# Side-chain changes in a minibinder against a bacterial ArsR-type protein

The surface covered by this binder is almost entirely helical, a long strip of mostly hydrophobic side chains bordered by lysines, arginines and glutamates. It belongs to a bacterial HTH arsR-type domain-containing protein.

Target sequence: MREKSNSADMAYKVKADFLRALSHPLRLKIIEILKHGEKSVGTLVKQLGIQQSSLSRHLLALRDAGILKSRQERTTVFYSVQDHDVFHVLRPIAVMLRKKFKESESVLFNLSKE

The starting design was a 63-residue minibinder with two helices, which could not be placed on the target with any confidence.

Starting sequence: PTRREREKAALIASLKDMIEILEALIRILESEGNPSADDQELIGELKELLAQIQSVLAKAEAL

The predicted pose of the binder on its target:
């Protein structure tokens, strides 16, 4: 049955995309800034001090992951948090970072032996 | 650059990324007006991990 296979595959893809989108320090800063309400792209550029093209890539990644949403008013684009459950996944992220750190310790150990 | 130099640079970049992510997570959790006991425990765990990563970064930079 096509429906069963596509639904299950899509659910795992959405979960993976969500986690991947959160594994970037600038994206977490964007989410932090947007925690208390929407902001325009121009405001985010000023607050983060980065080029608009770089910011746009991160905003699109977060929107594509379902974490942010956007709206346009005239020539201004605003972003906001779409799924506030993003703030409830911080412990799984911490667990994943600890695993990545353990791998980094192994790399350091091997470099120290050479 | 050599293989060893590339591995060292990648390790340092990864550790710096982890530090920035952890600092952002801690700020998000601390910005809540009434953090739960579980959130306070998580903040402590994140700060401990941050200190460990900073120590490893210092060792990697000394190579």
């Amino acid at each position: 049955m096509r429906e069963k296979s596509n639904s299950a595959d899509m659910a795992y893809k959405v979960k993976a995309d969500f986690l991947r989108a959160l594994s970037h320090p600038l994206r977490l800063k964007i989410i932090e800034i947007l925690k208390h309400g929407e902001k325009s792209v121009g405001t985010l550029v000023k607050q983060l001090g980065i080029q608009q093209s770089s910011l746009s890539r991160h905003l699109l990644a977060l929107r594509d992951a379902g974490i942010l949403k956007s709206r346009q008013e005239r020539t201004t684009v605003f972003y906001s948090v779409q799924d506030h459950d993003v703030f409830h996944v911080l412990r799984p992220i911490a667990v994943m970072l600890r695993k990545k750190f353990k791998e980094s310790e192994s790399v350091l150990f091997n470099l120290s032996k050479e | 650059p050599t293989r060893r130099e590339r591995e060292k640079a990648a390790l340092i970049a990864s550790l710096k990324d982890m530090i920035e992510i952890l600092e952002a997570l801690i700020r998000i959790l601390e910005s809540e007006g009434n953090p739960s006991a579980d959130d306070q425990e998580l903040i402590g765990e994140l700060k401990e991990l941050l200190a460990q990563i900073q120590s490893v970064l210092a060792k990697a930079e000394a190579l």

All structures here were computed, and every statement about binding is a prediction of interface quality, untested by experiment. Each step made one change to the binder, always starting from the running best.

1. A24T replaced a small alanine in the binder's first helix. With no reliable starting pose, Ala24 had no contacts that could be assigned. Computationally, the binder carrying A24T bound favorably compared with the start, and it became the running best. Thr24 lay against the target's Leu28 and Glu32. Threonine offers both a methyl and a hydroxyl group, which probably suits a spot where hydrophobic surface meets a charged border.

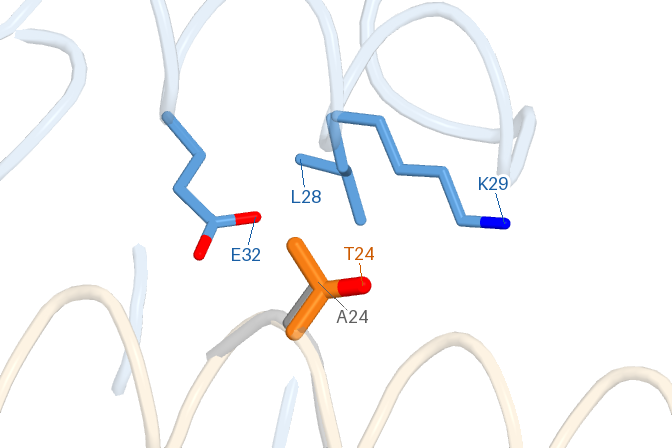
The A24T site, with the old side chain in gray, the new one in orange, and target residues Leu28, Lys29 and Glu32 in blue. The close-ups each come from a single predicted structure, whose polar contacts are dashed; the discussion ignores those that don't recur across predictions.

2. M18D put an acid in place of Met18, which reached from the first helix to the target's Leu97, Lys100 and Phe101. Carrying M18D, the modeled complex appeared less stable than the running best, so methionine stayed. Asp18 still touched Leu97 and formed a salt bridge with Lys100, which also gained a hydrogen bond from the binder's Ser14. However, Asp18 did not reach Phe101, and the binder's Arg27 stopped packing against the target's Glu32. The new polar bonds apparently could not repay the loss of hydrophobic cover.

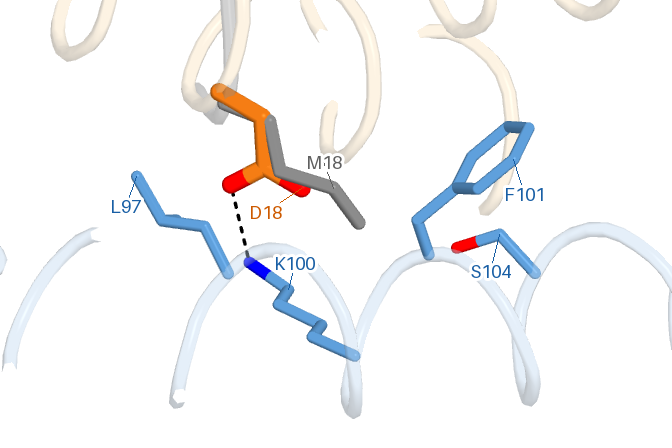
M18D beside target residues Leu97, Lys100, Phe101 and Ser104.

3. E32D shortened the binder's Glu32, a loop residue that formed a salt bridge with the target's Lys35. When E32D was modeled, the complex was stabilized, and the change was carried forward with A24T. Asp32 made the same salt bridge, so the contacts do not explain the gain. One possibility is that a shorter side chain gives up less freedom in holding the lysine.

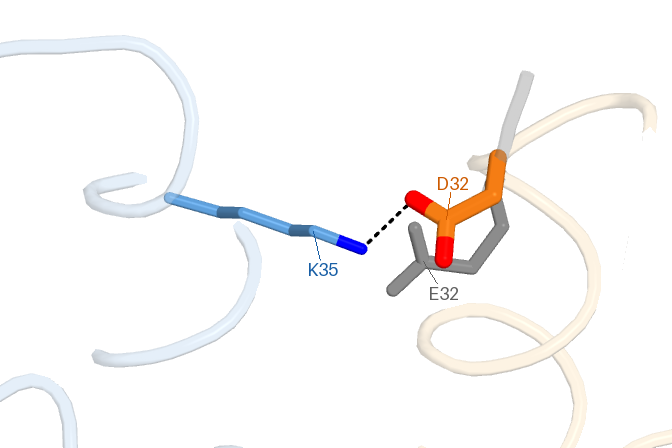
E32D with the target's Lys35.

4. L49F enlarged Leu49, which sat in the second helix against the target's Arg98 and Phe101. The binder carrying L49F was predicted to bind comparably to the running best, and the change was not kept. Phe49 retained both neighbors and added the target's Leu97, while the binder's Leu42 lost contact with the target's Leu90. There seemed to be room for a ring here, with the local gain perhaps offset farther along the helix.

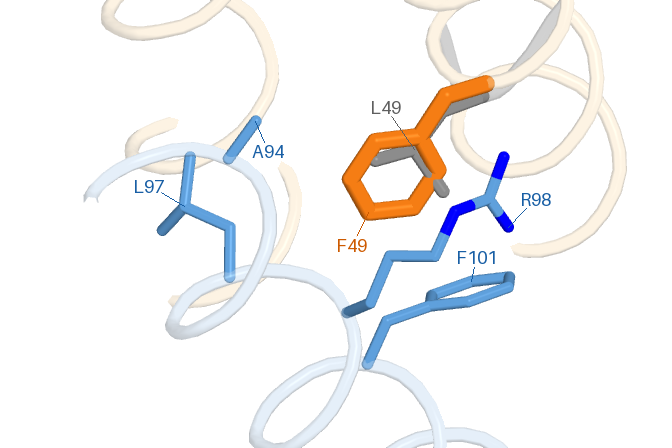
L49F among target residues Ala94, Leu97, Arg98 and Phe101.

5. M18F returned to the methionine lying across the target's Leu97, Lys100 and Phe101, this time with an aromatic replacement. With M18F, the predicted complex appeared far less stable than the running best, and Met18 was retained. No dependable pose emerged, leaving no new contacts to inspect. Taken with the aspartate result, this suggests that the site needs a side chain that is both nonpolar and flexible enough to fit between its neighbors.

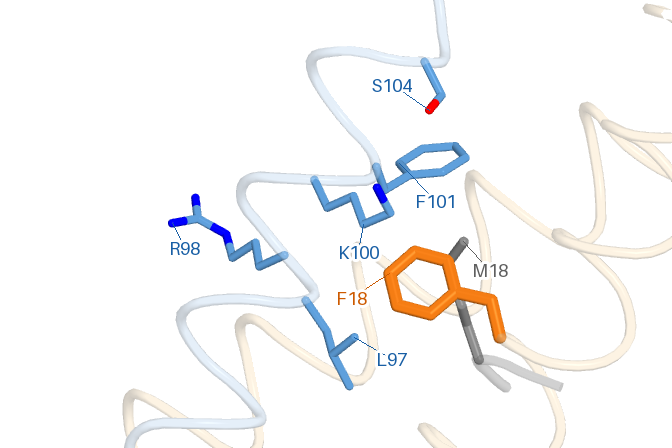
M18F with target residues Leu97, Arg98, Lys100, Phe101 and Ser104.

6. L49V placed a smaller, beta-branched residue where the binder's Leu49 met the target's Arg98 and Phe101. When L49V was modeled, the complex was greatly destabilized, and leucine stayed. The binder could no longer be positioned reliably. Since leucine and phenylalanine both served here, valine was probably too short to span the gap, and its lower preference for helices may have added to the cost.

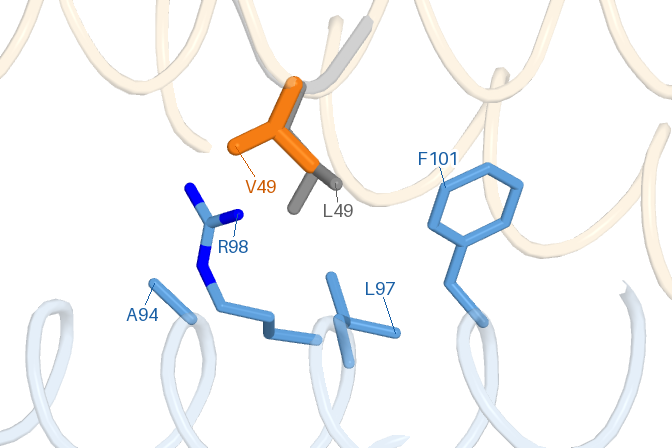
The L49V variant laid onto the earlier design's pose, with target residues Ala94, Leu97, Arg98 and Phe101.

7. L22A trimmed the binder's Leu22, a first-helix residue resting on the target's Leu97. Computationally, the binder carrying L22A bound far more favorably than the running best, and the change joined A24T and E32D. Ala22 only grazed Leu97, but the binder's Leu25 now reached the target's Leu90. The leucine may have been crowding the interface, so that removing it let the helix settle, although this modest shift in contacts hardly accounts for so large a gain.

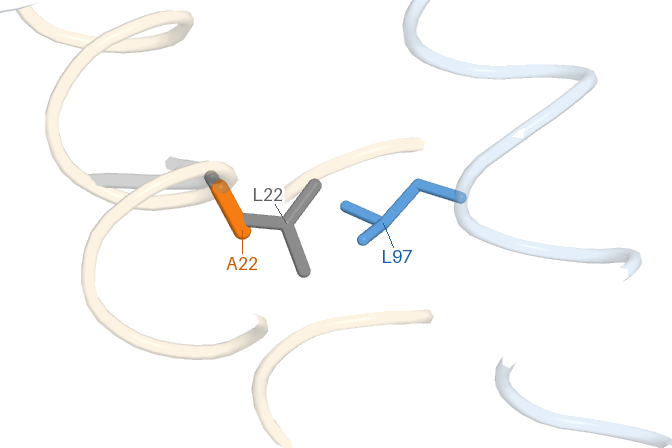
L22A next to the target's Leu97.

8. R27M removed the charge from Arg27 in the first helix, which both lay along the target's Glu32 and formed a salt bridge with it. Carrying R27M, the computed complex appeared much less stable than the running best, so arginine was kept. Met27 still touched Glu32 but could not pair with its charge. The binder's Thr24 also lost contact with that glutamate, its Leu25 left the target's Leu28, and its Ile28 lost a backbone hydrogen bond to the target's Lys35. The salt bridge probably held this whole stretch of helix in place.

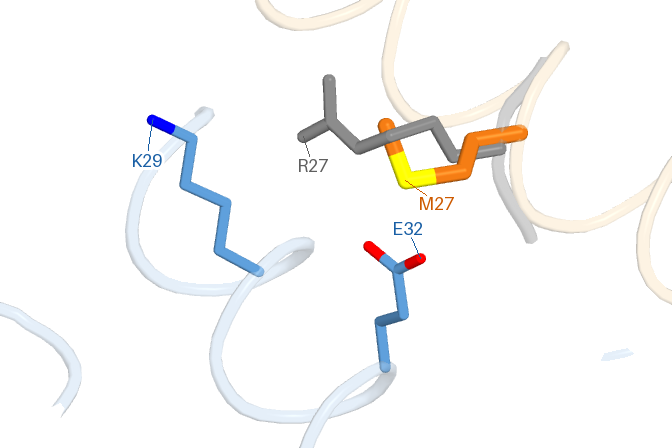
R27M facing target residues Lys29 and Glu32.

9. E7I made a hydrophobic residue of Glu7, early in the first helix, where it just brushed the target's Leu111. When E7I was modeled, the stability of the complex was essentially unaffected, and the running best stood. Ile7 made fuller contact with Leu111, and the binder's Leu25 picked up the target's Ala94. Extra packing this near the edge may be too exposed to count for much.

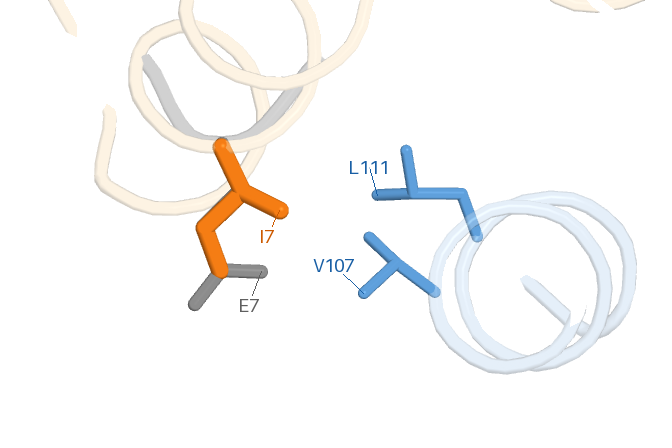
E7I near target residues Val107 and Leu111.

10. E41Q neutralized Glu41 in the second helix, which made only glancing contact with the target's Arg91. The binder carrying E41Q was predicted to bind about as well as the running best, and the change was set aside. Gln41 remained just as marginal to Arg91, suggesting that the charge had contributed little in this pose.

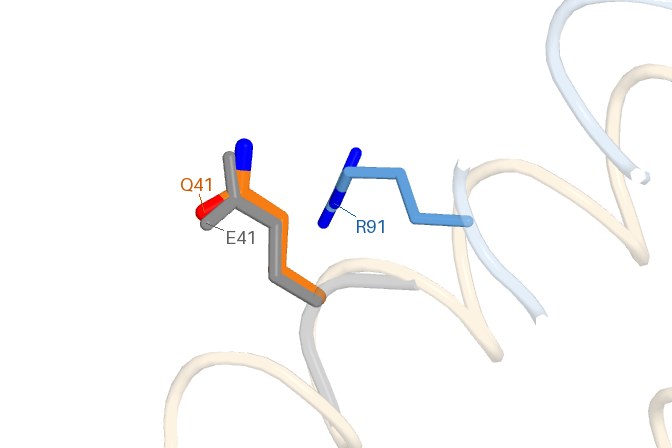
E41Q with the target's Arg91.

11. E45R reversed the charge of Glu45, one turn along the second helix, where it formed a salt bridge with the target's Arg91. Carrying E45R, the modeled complex appeared about as stable as the running best, which stayed unchanged. Arg45 brought a positive charge close to Arg91, but the binder's Glu41 took over the salt bridge and its Asp38 gained a backbone hydrogen bond to the same arginine. The binder's Leu25 also gained the target's Ala94, while its Leu42 lost the target's Leu90. Neighboring residues seem to have compensated for the reversal.

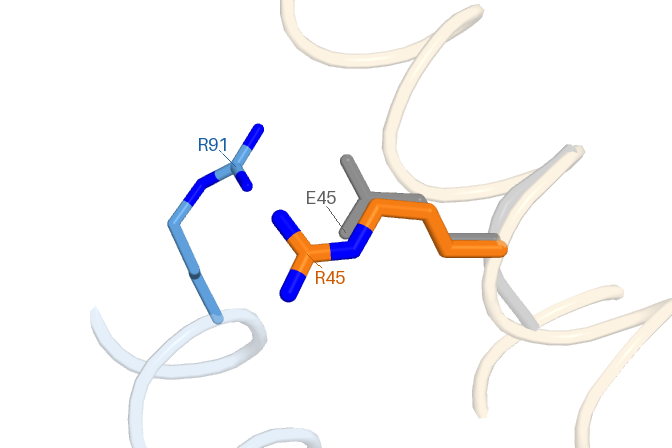
E45R opposite the target's Arg91.

12. D32W put a tryptophan into the binder's loop, replacing the aspartate paired with the target's Lys35. When D32W was modeled, the complex was strongly destabilized, and Asp32 was retained. Trp32 lay against the target's Phe87 instead, and the binder's Ile28 met the target's Leu22. Along the first helix, Leu15, Asp17 and Glu20 lost their respective target partners, Phe101, Pro25 and Lys29. The bulky ring probably drew the binder out of register, besides removing a salt bridge that either acid could make.

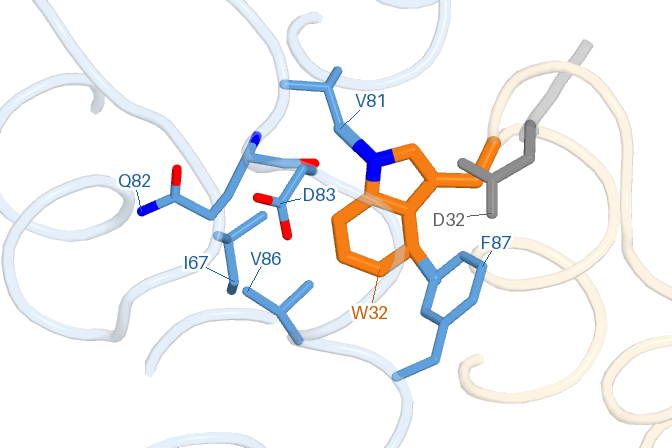
D32W, with the old binder laid onto the new pose and target residues Ile67, Val81, Gln82, Asp83, Val86 and Phe87 drawn.

13. L29F enlarged Leu29, near the end of the first helix and in contact with the target's Leu90. Computationally, the binder carrying L29F bound much less favorably than the running best, and the change was dropped. Phe29 still touched Leu90, and the binder's Glu7, Leu25 and Ser31 gained contacts with the target's Leu111, Ala94 and His36, respectively. Yet the binder's Leu25 came away from the target's Leu28 and Ile93, and its Asp17 from the target's Pro25. The ring likely acted as a wedge, trading central packing for less useful contacts.

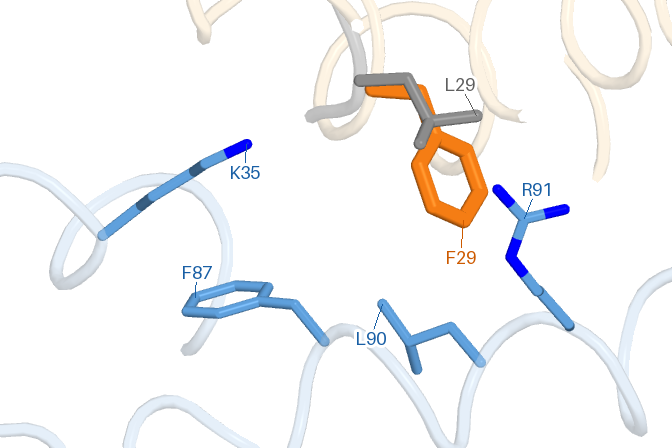
L29F among target residues Lys35, Phe87, Leu90 and Arg91.

14. Q52K added a positive charge at Gln52, which leaned from the second helix onto the target's Phe101. With Q52K, the predicted complex appeared roughly as stable as the running best, and glutamine stayed. Lys52 preserved the Phe101 contact while placing its charge near the target's Arg98. Its aliphatic stem presumably did the same job as glutamine's, with solvent softening the repulsion.

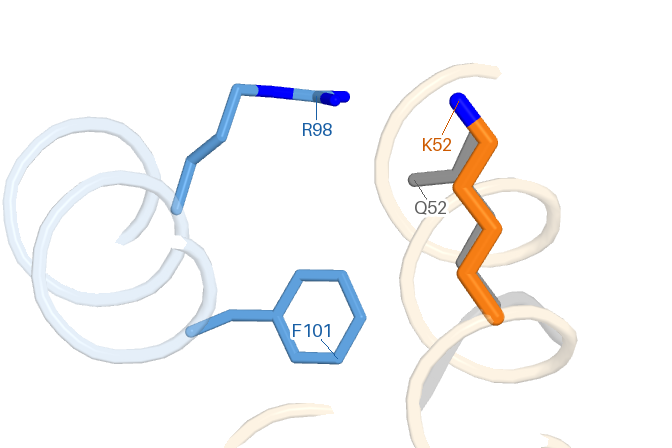
Q52K beside target residues Arg98 and Phe101.

15. R4F replaced Arg4, at the start of the first helix, which donated a hydrogen bond to the backbone of the target's Leu111. Modeling R4F left the stability of the complex about the same, and the change was not adopted. Phe4 rested against the target's Leu111 and Glu114, and the binder's Leu25 gained the target's Ala94. At this end of the interface, a hydrogen bond and some packing seemed interchangeable.

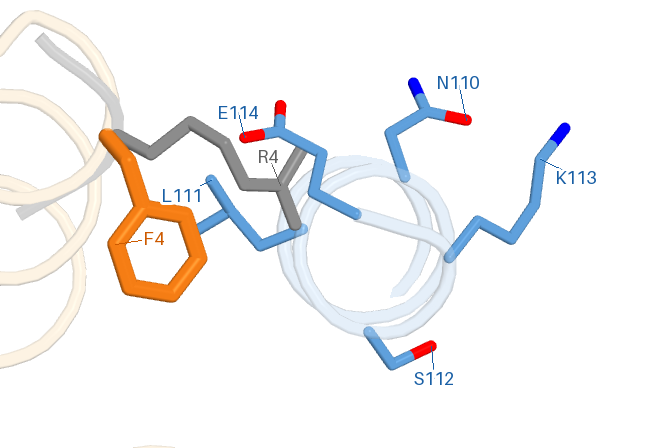
R4F with target residues Asn110, Leu111, Ser112, Lys113 and Glu114.

16. A60D introduced an acid late in the second helix, where Ala60 lightly touched the target's Leu108. The binder carrying A60D was predicted to bind far less favorably than the running best, so alanine remained. The variant had no trustworthy pose from which to read a cause. Plausibly a carboxylate is costly beside this hydrophobic patch, and aspartate also supports a helix much less well than alanine.

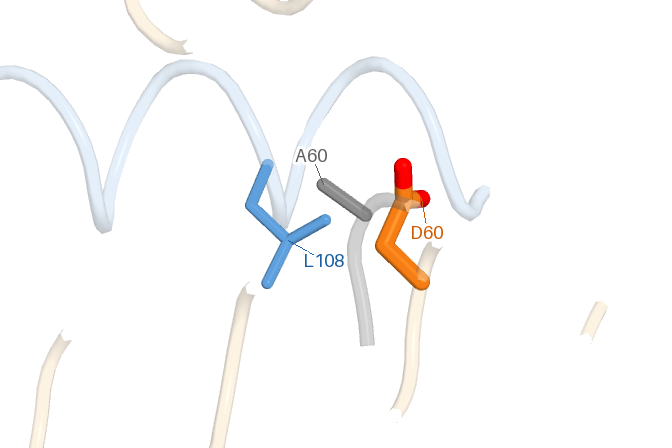
The A60D variant laid onto the earlier design's pose, with the target's Leu108.

The best design of the series carried A24T, E32D and L22A. It was predicted to bind far better than the start, and its interface was modeled with confidence.

Final sequence: PTRREREKAALIASLKDMIEIAETLIRILESDGNPSADDQELIGELKELLAQIQSVLAKAEAL

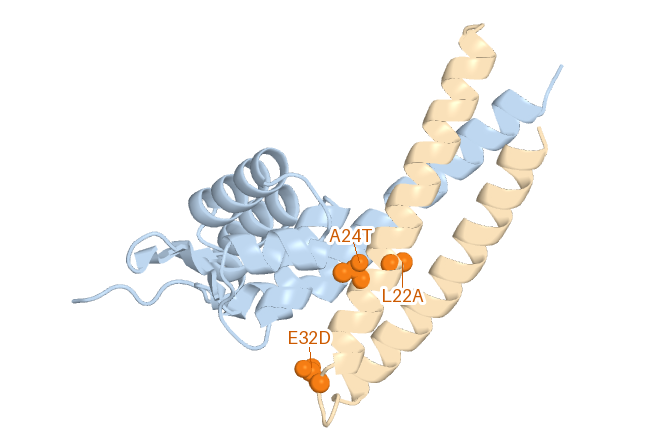
The whole final complex, with the target in pale blue, the binder in pale orange, and the side chains that differ from the start as orange spheres.

The predictions favor a binder that covers the target's hydrophobic strip with carefully sized side chains. Around the target's Leu97 and Phe101, that means a flexible methionine at binder position 18, leucine or phenylalanine at 49, and a small alanine at 22. Toward the target's Leu28 and Leu90, the binder's Ile21, Leu25, Ile28 and Leu29 continued the packing, while its Leu11, Val56 and Leu63 covered the target's Leu108 at the other end. Of these, only position 29 was varied, and leucine was strongly preferred to phenylalanine.

Along the charged border, the predictions favor threonine at binder position 24, arginine at 27 to pair with the target's Glu32, and a short acid at 32 to pair with the target's Lys35. Binder positions 4, 7, 41, 45 and 52 each tolerated the one alternative tried, without predicted benefit. The models argue against aspartate at 18 or 60, valine at 49, a neutral methionine at 27, and aromatic bulk at 18, 29 or 32. On this surface they favor side chains that fit without disturbing their neighbors' contacts.